The target was a bacterial protein of the nuclear transport factor 2 family, or possibly one domain of it. The site bound in the models spanned a helix, neighbouring strands and several loops, and combined a hydrophobic patch with charged and polar side chains.

Target sequence: MIENDADEIGRFMADDWTIVGSDGSIGDKATFLGLVRSETLTHDVMESGDFNVRVYGDSAVVTSHGVSGGKYQGQPFREVERVSCVFVRQGGEWKCVLTHLSRIATSAPPNS

The binder was an antibody Fv, with heavy (HC) and light (LC) variable domains.

Starting design: VH: EVQLVESGGGLVQPGGSLRLSCAASGYTFTSGYINWVRQAPGKGLEWVGDIYPKDGETNYNQNFKDRFTISRDKSKNTAYLQMNSLRAEDTAVYYCARFGLDRPVGEWKAYWGQGTLVTVSS VL: DIQMTQSPSSLSASVGDRVTITCRASESLIFLGTNLLNWFQQKPGKAPKLLIYSASTLQSGVPSRFSGSGSGTDFTLTISSLQPEDFATYYCHQNLKPPLAFGQGTKVEIK

A model of the two together, with the target as the first chain:
């Protein structure tokens, strides 16, 4: 899931993939990959773990713990999030169709 | 020192074709998008489209998709705007631009070329 | 496609006046906590120059009299005390998703 290369990230996404941010915003594949490719969104830390995978025929639900950091339109960020992904088997390959981010509460302030 | 330099503008008759070039330097050409933006005399900025030079994937303003094609040559660090079936209303200054992170400083910036004038008249 | 509408199309003001330009997007420009809205200044015969990105962040080297505000669909560029060198046309620009788009522009003339 978490990779620094837009080509690698795009390979796992279905054409109709969407992402829901912790702020409730929604973006599609073209939007997200465009931000990565333009370096509007960059990462210097992208870690994941605590994977739980549940398979239901040709679909699967994956939850994980994610840590990401980098710059977003030049502004530094660090986020710790619970990540949910839905995968569907398409043409013999598993493709992500939905990613949902939920910020994990920490002792550090979320901003300012 | 990111630089973008447009060339290839000039006078062309209606119905004609013209290919503009955007020579890029001072950064990794395959990093980020090259945008084409035009401005007719006395008018506002109009986004034409872009290209991701690493794989050549393009996006277009729908108004131009059937007549304009964006391409690139990675060996020359150059993007192209091929314009066909030109009309008088295509008369404009054509800019190429890059919006994104300015390495190595890390500040988000916009870089524009100087523009190249295309005049379409009989 | 996201449409960008600026108001006014033009204005005249005196040196020292507070100037306000508005920009409205047809859909929210917030994605992952950031507004993907930029402001450009263009003087006659020159390429545009970035003033403000992320709706409110000044580009380095831009005078502090410029400020940006707003979120989602409604955005404002403010010049707190207009100077003679601020004669220009100002454009908002959505950088969220293709097709990218500029507002139609606001021409600021000094009386």

All structures and outcomes described here were predicted by computation, and none was measured. Numbering runs sequentially along each chain, and residues without an HC or LC label belong to the target.

At the start, the HC gathered around Arg37 and Glu39, pairing HC Asp55 and HC Glu57 with the former and HC Arg98 and HC Arg103 with the latter. LC Phe31 lay against Ile19, Ile26, Gly27, Thr31, Phe32 and Leu35, while other LC residues met Tyr72 and Gln73.

The first step changed HC tyrosine 33 to tryptophan, which, per the model, probably impaired recognition of the target severely. The tyrosine, in CDR-H1, had packed against Gly34, Arg37 and Ser38 on the helix. Tryptophan kept the Arg37 and Ser38 contacts and hydrogen-bonded to the Gly34 backbone, so the contacts alone did not explain the loss. The larger ring may have fitted poorly against the helix. The starting design remained the running best.

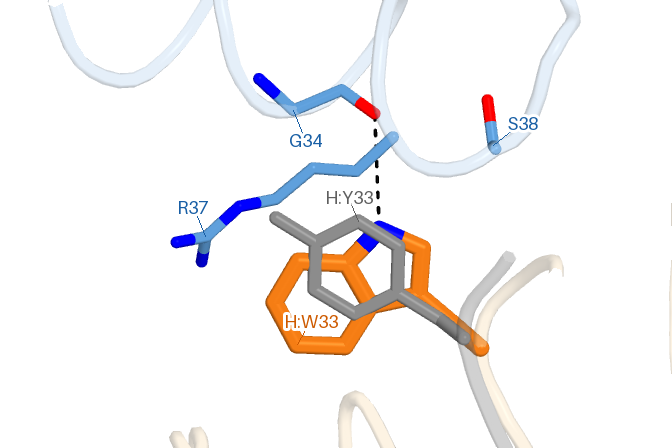
HC tyrosine 33 to tryptophan beside Gly34, Arg37 and Ser38, with the old side chain gray, the new one orange and target residues blue. These views use one predicted model apiece and draw its polar contacts as dashes; a bond that most other predictions lack is treated as absent in the text.

The second step combined HC tyrosine 33 to leucine with LC threonine 34 to leucine; predicted binding was enhanced. HC Leu33 still packed on Arg37 and Ser38, though no longer on Gly34. LC Leu34, in CDR-L1, kept the contact with Tyr72, offering the ring a wholly nonpolar neighbour. Elsewhere, LC Thr57 gained a hydrogen bond to Gln75, while HC Lys54 lost Asp7 and LC Leu32 lost Phe32. Neither leucine could be credited separately, and both entered the running best.

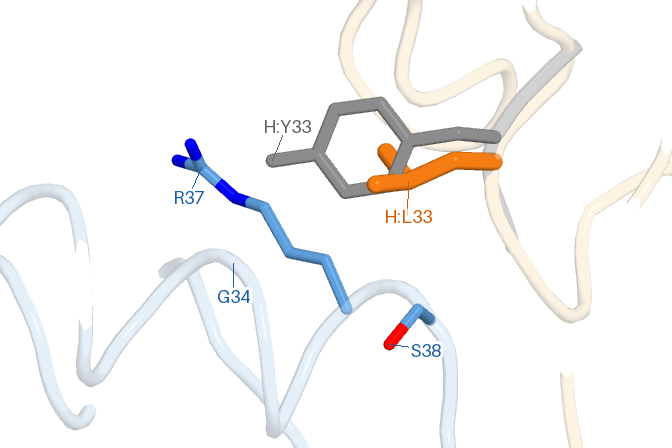
HC tyrosine 33 to leucine, with Gly34, Arg37 and Ser38.

With HC phenylalanine 99 to tyrosine and HC tryptophan 108 to tyrosine, affinity was expected to hold steady. Both lay in CDR-H3, where HC residue 99 only grazed the target with either ring. HC Tyr108 packed on Thr40 and Gln73 as tryptophan had, but lacked its hydrogen bond to Thr40. LC Asn38 also lost its bond to Gln73, and new packing on Lys71 and Gln73 may have compensated. The pair was not kept.

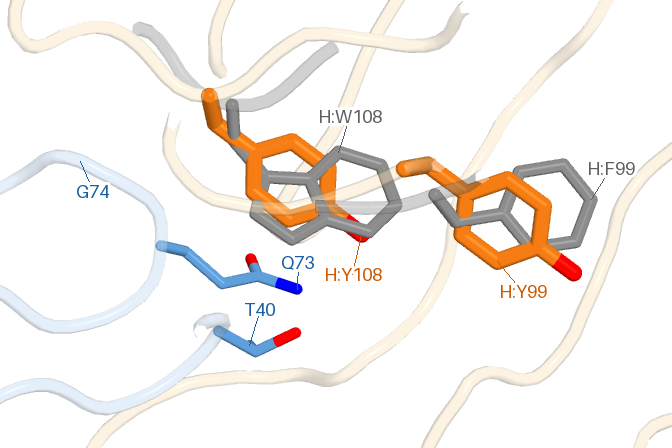
HC tryptophan 108 to tyrosine and HC phenylalanine 99 to tyrosine, with Thr40, Gln73 and Gly74.

In the fourth step, the model suggested that HC serine 31 to lysine with HC leucine 101 to tyrosine probably left recognition intact. The lysine, in CDR-H1, replaced a hydrogen bond to Glu39 with packing. The tyrosine, in CDR-H3, kept Glu39, gave up Thr42 and reached Gly74 and Lys71, hydrogen-bonding to the latter. These exchanges brought no net advantage, and the running best stood.

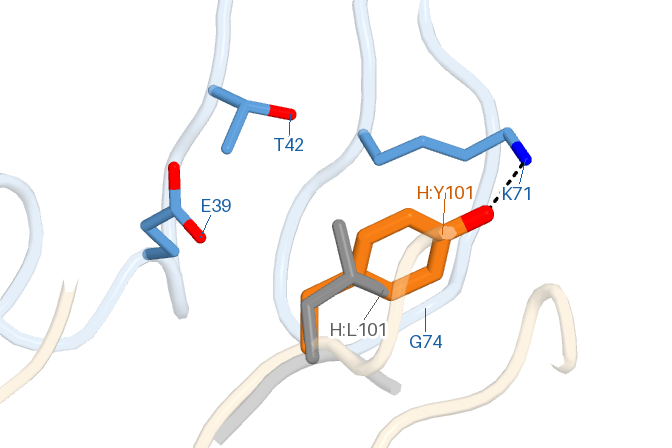
HC leucine 101 to tyrosine among Glu39, Thr42, Lys71 and Gly74.

The next mutant carried LC leucine 36 to tyrosine and LC lysine 97 to leucine; its predicted binding was greatly diminished. LC Leu36 had packed on Leu35 and Tyr72, and LC Lys97, in CDR-L3, on Thr31. The mutant could not be placed on the target with confidence, so its new contacts were unknown. A tyrosine may have crowded the space that leucine filled, but either change could have been responsible. Both were discarded.

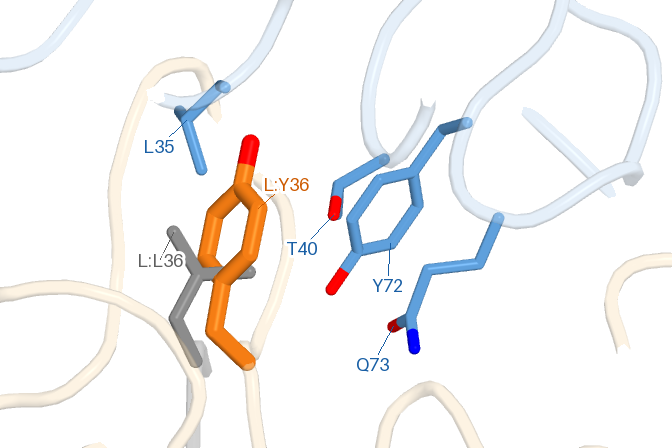
LC leucine 36 to tyrosine, with Leu35, Thr40, Tyr72 and Gln73.

When the binder carried HC lysine 54 to tyrosine alone, its computed affinity stayed about level. This CDR-H2 lysine had formed a salt bridge with Asp5, whereas tyrosine merely brushed Asp5 and Asp7. The bridge therefore seemed to contribute little, as is common for ion pairs exposed to water. Lysine stayed in the running best.

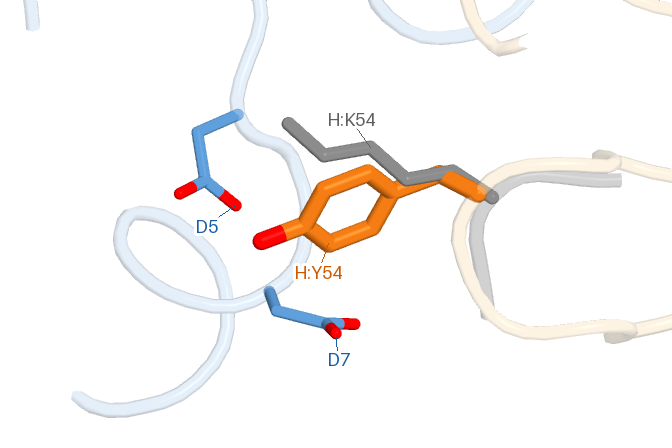
HC lysine 54 to tyrosine near Asp5 and Asp7.

The seventh step, HC serine 31 to arginine with LC glycine 33 to serine, probably enhanced recognition, according to the model. The arginine packed on Glu39 in place of serine's hydrogen bond, and LC Ser33 preserved the backbone hydrogen bond to Asp23. The contacts offered no clear explanation. A positive charge near Glu39 might have helped, as might a less flexible CDR-L1 once glycine was replaced. Both changes were carried forward.

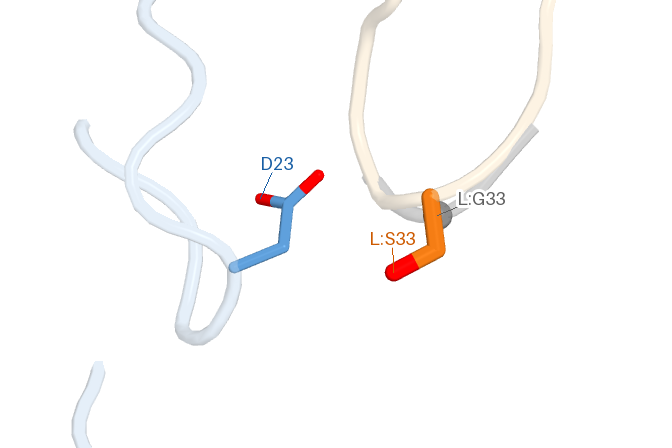
LC glycine 33 to serine beside Asp23.

LC serine 54 to leucine came next, and predicted binding fell sharply. The serine, in CDR-L2, had hydrogen-bonded to Gln73, whereas leucine packed against Tyr72, Gln73 and Gln75. Across the interface, HC Leu101 lost Thr42 and HC Trp108 lost its bond to Thr40, although HC Arg31 gained a salt bridge with Glu39. A bulkier, nonpolar group against this largely polar loop may have shifted the whole fit. The change was dropped.

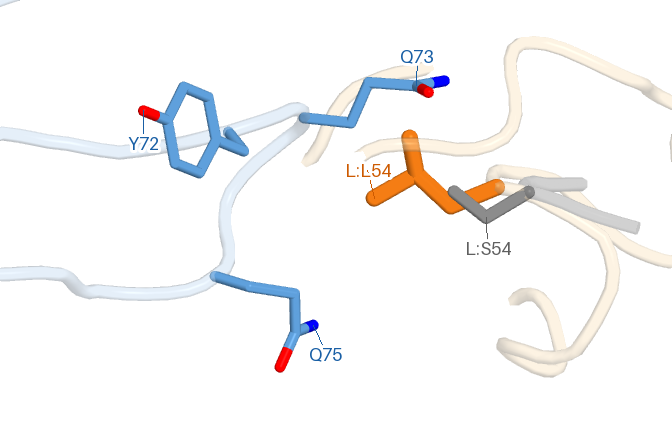
LC serine 54 to leucine, with Tyr72, Gln73 and Gln75.

Given HC aspartate 55 to threonine and LC serine 33 to glutamate, the binder was expected to keep much the same affinity. Threonine removed a like-charge approach to Asp7, but also the salt bridge with Arg37, and HC Glu57 now lay near Asp7 instead. LC Glu33 kept the backbone bond to Asp23 and formed a salt bridge with the target's Arg103, while coming close to the acidic Glu79. Attractions and repulsions may have roughly cancelled, and neither change was adopted.

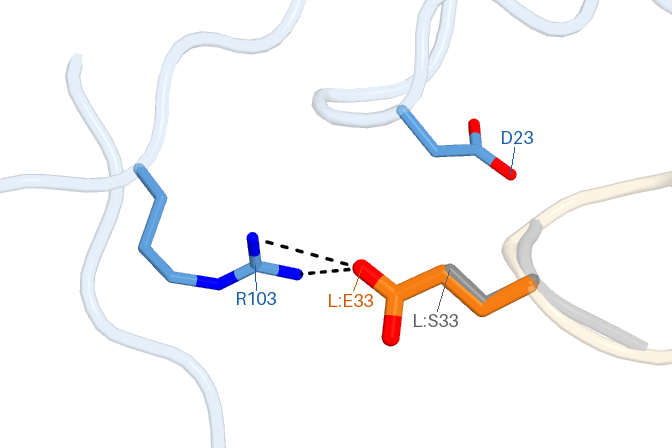
LC serine 33 to glutamate, with the target's Asp23 and Arg103.

The tenth step tried HC lysine 54 to tyrosine on the updated running best, and modelled recognition was probably unaffected. This time the ring packed on Asn4 and Asp7 in place of the salt bridge with Asp5. The position apparently accepted either a charge or an aromatic ring, and lysine was retained.

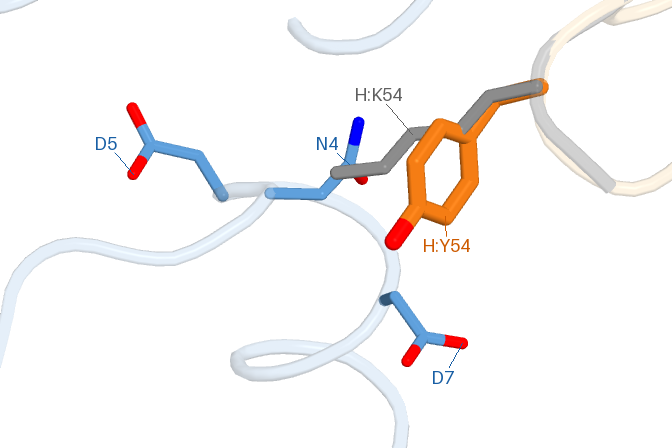
HC lysine 54 to tyrosine near Asn4, Asp5 and Asp7.

HC leucine 101 to tyrosine was then paired with LC lysine 97 to isoleucine; predicted binding was diminished. The tyrosine kept the backbone bond to Glu39 and hydrogen-bonded to Lys71, but lost the packing on Glu39 and Thr42, and HC Gly106 lost its backbone bond to Lys71. The shorter isoleucine only skimmed Asp28 and Thr31. Since this tyrosine had been tolerated earlier, suspicion fell on the loss of LC Lys97, though the differing backgrounds left the matter open. The running best was unchanged.

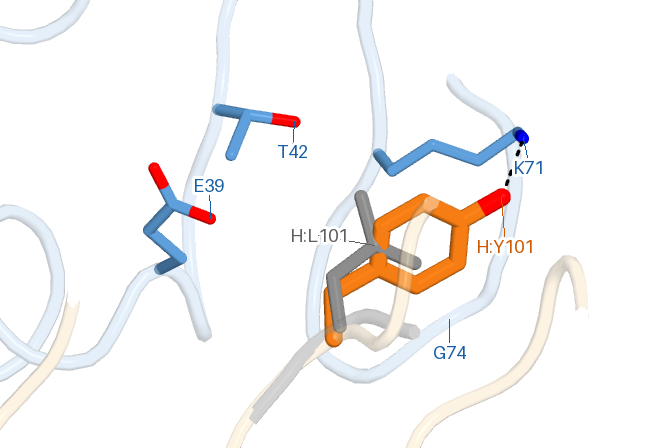
HC leucine 101 to tyrosine, with Glu39, Thr42, Lys71 and Gly74.

With HC arginine 103 to lysine and LC phenylalanine 31 to lysine, affinity was expected to fall steeply. The arginine had formed a salt bridge with Glu39, and the phenylalanine had covered the hydrophobic patch around Ile19, Phe32 and Leu35. No reliable bound arrangement emerged for the mutant. The HC change conserved charge, whereas the LC change put a charge where a ring had met nonpolar groups, making it the likelier, though unproven, cause. Both were set aside.

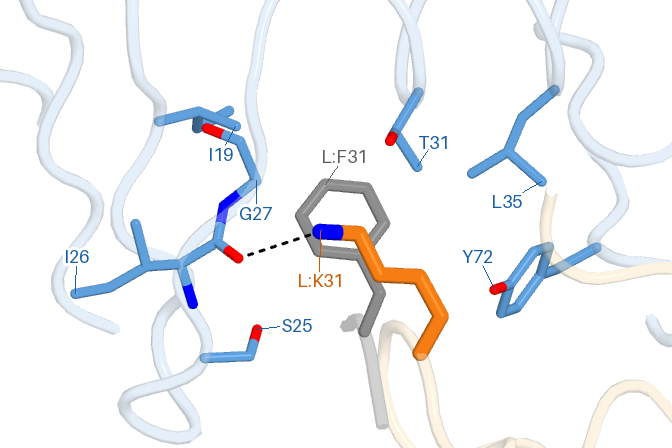
LC phenylalanine 31 to lysine, with Ile19, Ile26, Thr31, Leu35 and Tyr72 among its neighbours.

Per the model, HC phenylalanine 99 to tryptophan probably made little difference to recognition. Phenylalanine had made only glancing contact with Ser38 and Thr40, and tryptophan did no more than graze Ser38. The position seemed too far from the target for a larger ring to help, and phenylalanine remained.

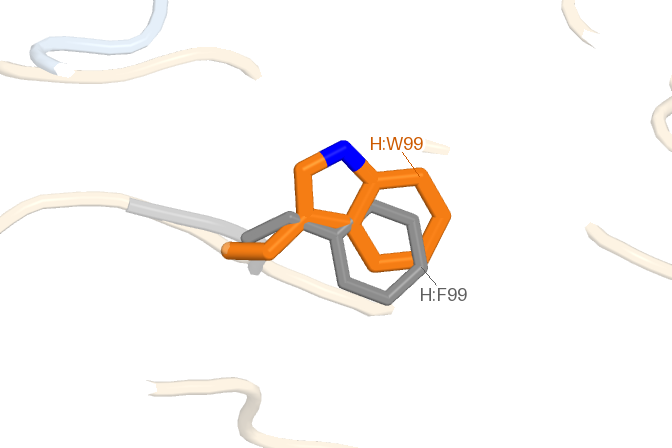
HC phenylalanine 99 to tryptophan, with no target residue close enough to be drawn.

The fourteenth step changed LC tyrosine 53 to serine; predicted binding improved. This framework position, just before CDR-L2, packed on Gln73 with either side chain. Gln73, however, exchanged its hydrogen bond with LC Ser54 for one with LC Asn95 in CDR-L3. Removing the ring may have given the glutamine room to settle more favourably between the loops. The serine joined the running best.

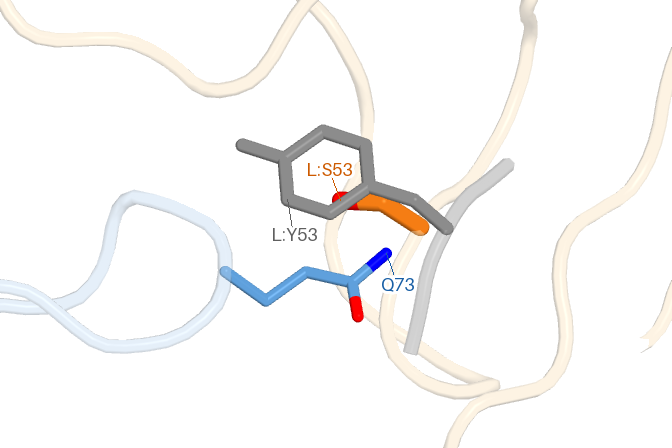
LC tyrosine 53 to serine beside Gln73.

A binder carrying HC arginine 31 to lysine and HC tryptophan 108 to tyrosine was predicted to hold its affinity. Lysine kept the packing on Glu39 and added a salt bridge with Glu3. Tyrosine again packed on Thr40 and Gln73 without bonding to Thr40, and the bond from LC Asn95 to Gln73 disappeared. The gain may have offset the losses, and the pair was not taken up.

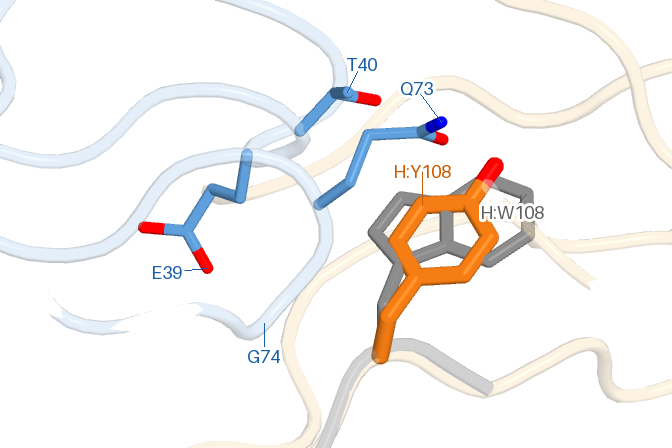
HC tryptophan 108 to tyrosine, with Glu39, Thr40, Gln73 and Gly74.

HC tyrosine 52 to arginine with LC leucine 34 to lysine probably impaired recognition greatly in the model. The new arginine, in CDR-H2, still packed on Arg37, but set one positive charge against another. Arg37 lost its bonds with HC Gly32 and HC Asp55 and paired with HC Asp50 instead. LC Lys34 kept Tyr72 and reached Gln75. The disturbance around Arg37 pointed to the HC change, although the two were not separated. Neither was kept.

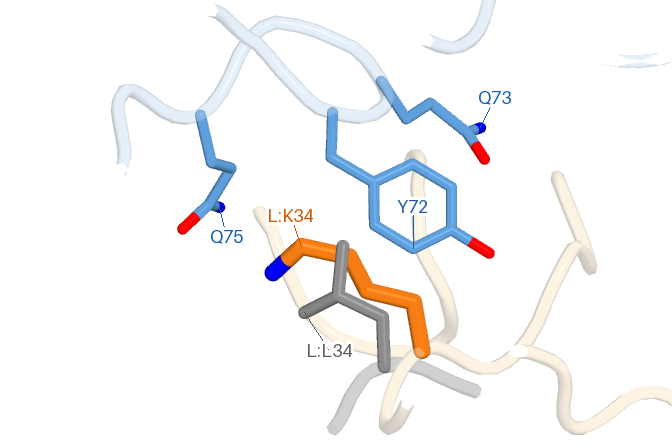
LC leucine 34 to lysine, with Tyr72, Gln73 and Gln75.

The seventeenth step changed HC leucine 101 to lysine; predicted binding dropped markedly. Lysine retained a hydrogen bond to Glu39 through the backbone but lost leucine's packing on Glu39 and Thr42. HC Arg103 lost its salt bridge with Glu39 as HC Arg31 gained one, and the backbone bonds from HC Gly32 to Arg37 and HC Gly106 to Lys71 broke. Another positive charge near Lys71 and the HC arginines may have unsettled a place that accepted uncharged leucine and, in one pairing, tyrosine. Leucine stayed.

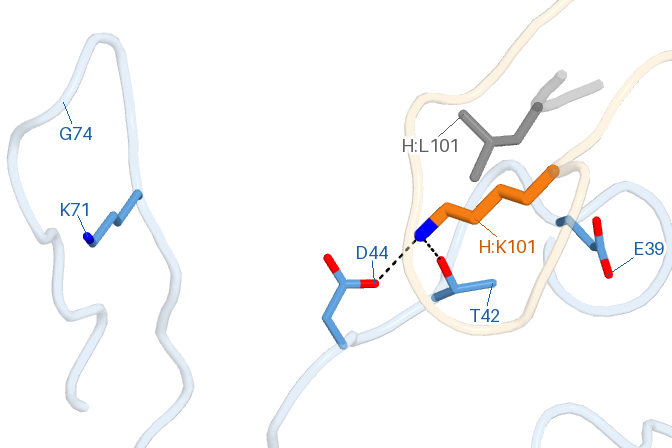
HC leucine 101 to lysine, with Glu39, Thr42, Asp44, Lys71 and Gly74.

The best design overall was that of the fourteenth step, with a confidently modelled interface and predicted binding far better than at the start. It carried HC serine 31 to arginine, HC tyrosine 33 to leucine, LC glycine 33 to serine, LC threonine 34 to leucine and LC tyrosine 53 to serine.

Final design: VH: EVQLVESGGGLVQPGGSLRLSCAASGYTFTRGLINWVRQAPGKGLEWVGDIYPKDGETNYNQNFKDRFTISRDKSKNTAYLQMNSLRAEDTAVYYCARFGLDRPVGEWKAYWGQGTLVTVSS VL: DIQMTQSPSSLSASVGDRVTITCRASESLIFLSLNLLNWFQQKPGKAPKLLISSASTLQSGVPSRFSGSGSGTDFTLTISSLQPEDFATYYCHQNLKPPLAFGQGTKVEIK

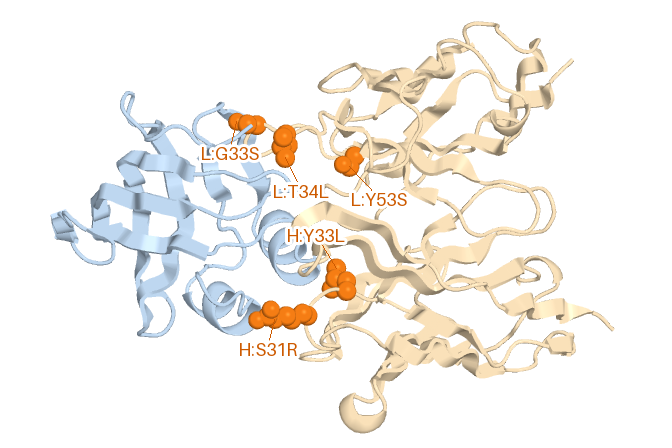
The final complex, with the target pale blue, the binder pale orange and side chains that differ from the start as orange spheres.

For this target, the predictions favoured nonpolar cover of the hydrophobic patch and Tyr72, supplied by LC Phe31, LC Leu34 and LC Leu36. They favoured acidic partners for Arg37, basic partners for Glu39 and an uncharged residue such as leucine at HC 101. Leucine suited HC 33 against the helix, while small polar residues at LC 53 and LC 54 suited Gln73, which hydrogen-bonded to LC Asn38 and LC Asn95. HC 54 and HC 99 tolerated the aromatic replacements tried, without benefit. The clearest things to avoid were tryptophan at HC 33, leucine at LC 54 and lysine at HC 101. Paired changes also argued, less certainly, against a positive charge at LC 31 or HC 52, a ring at LC 36 and an aliphatic replacement for LC Lys97.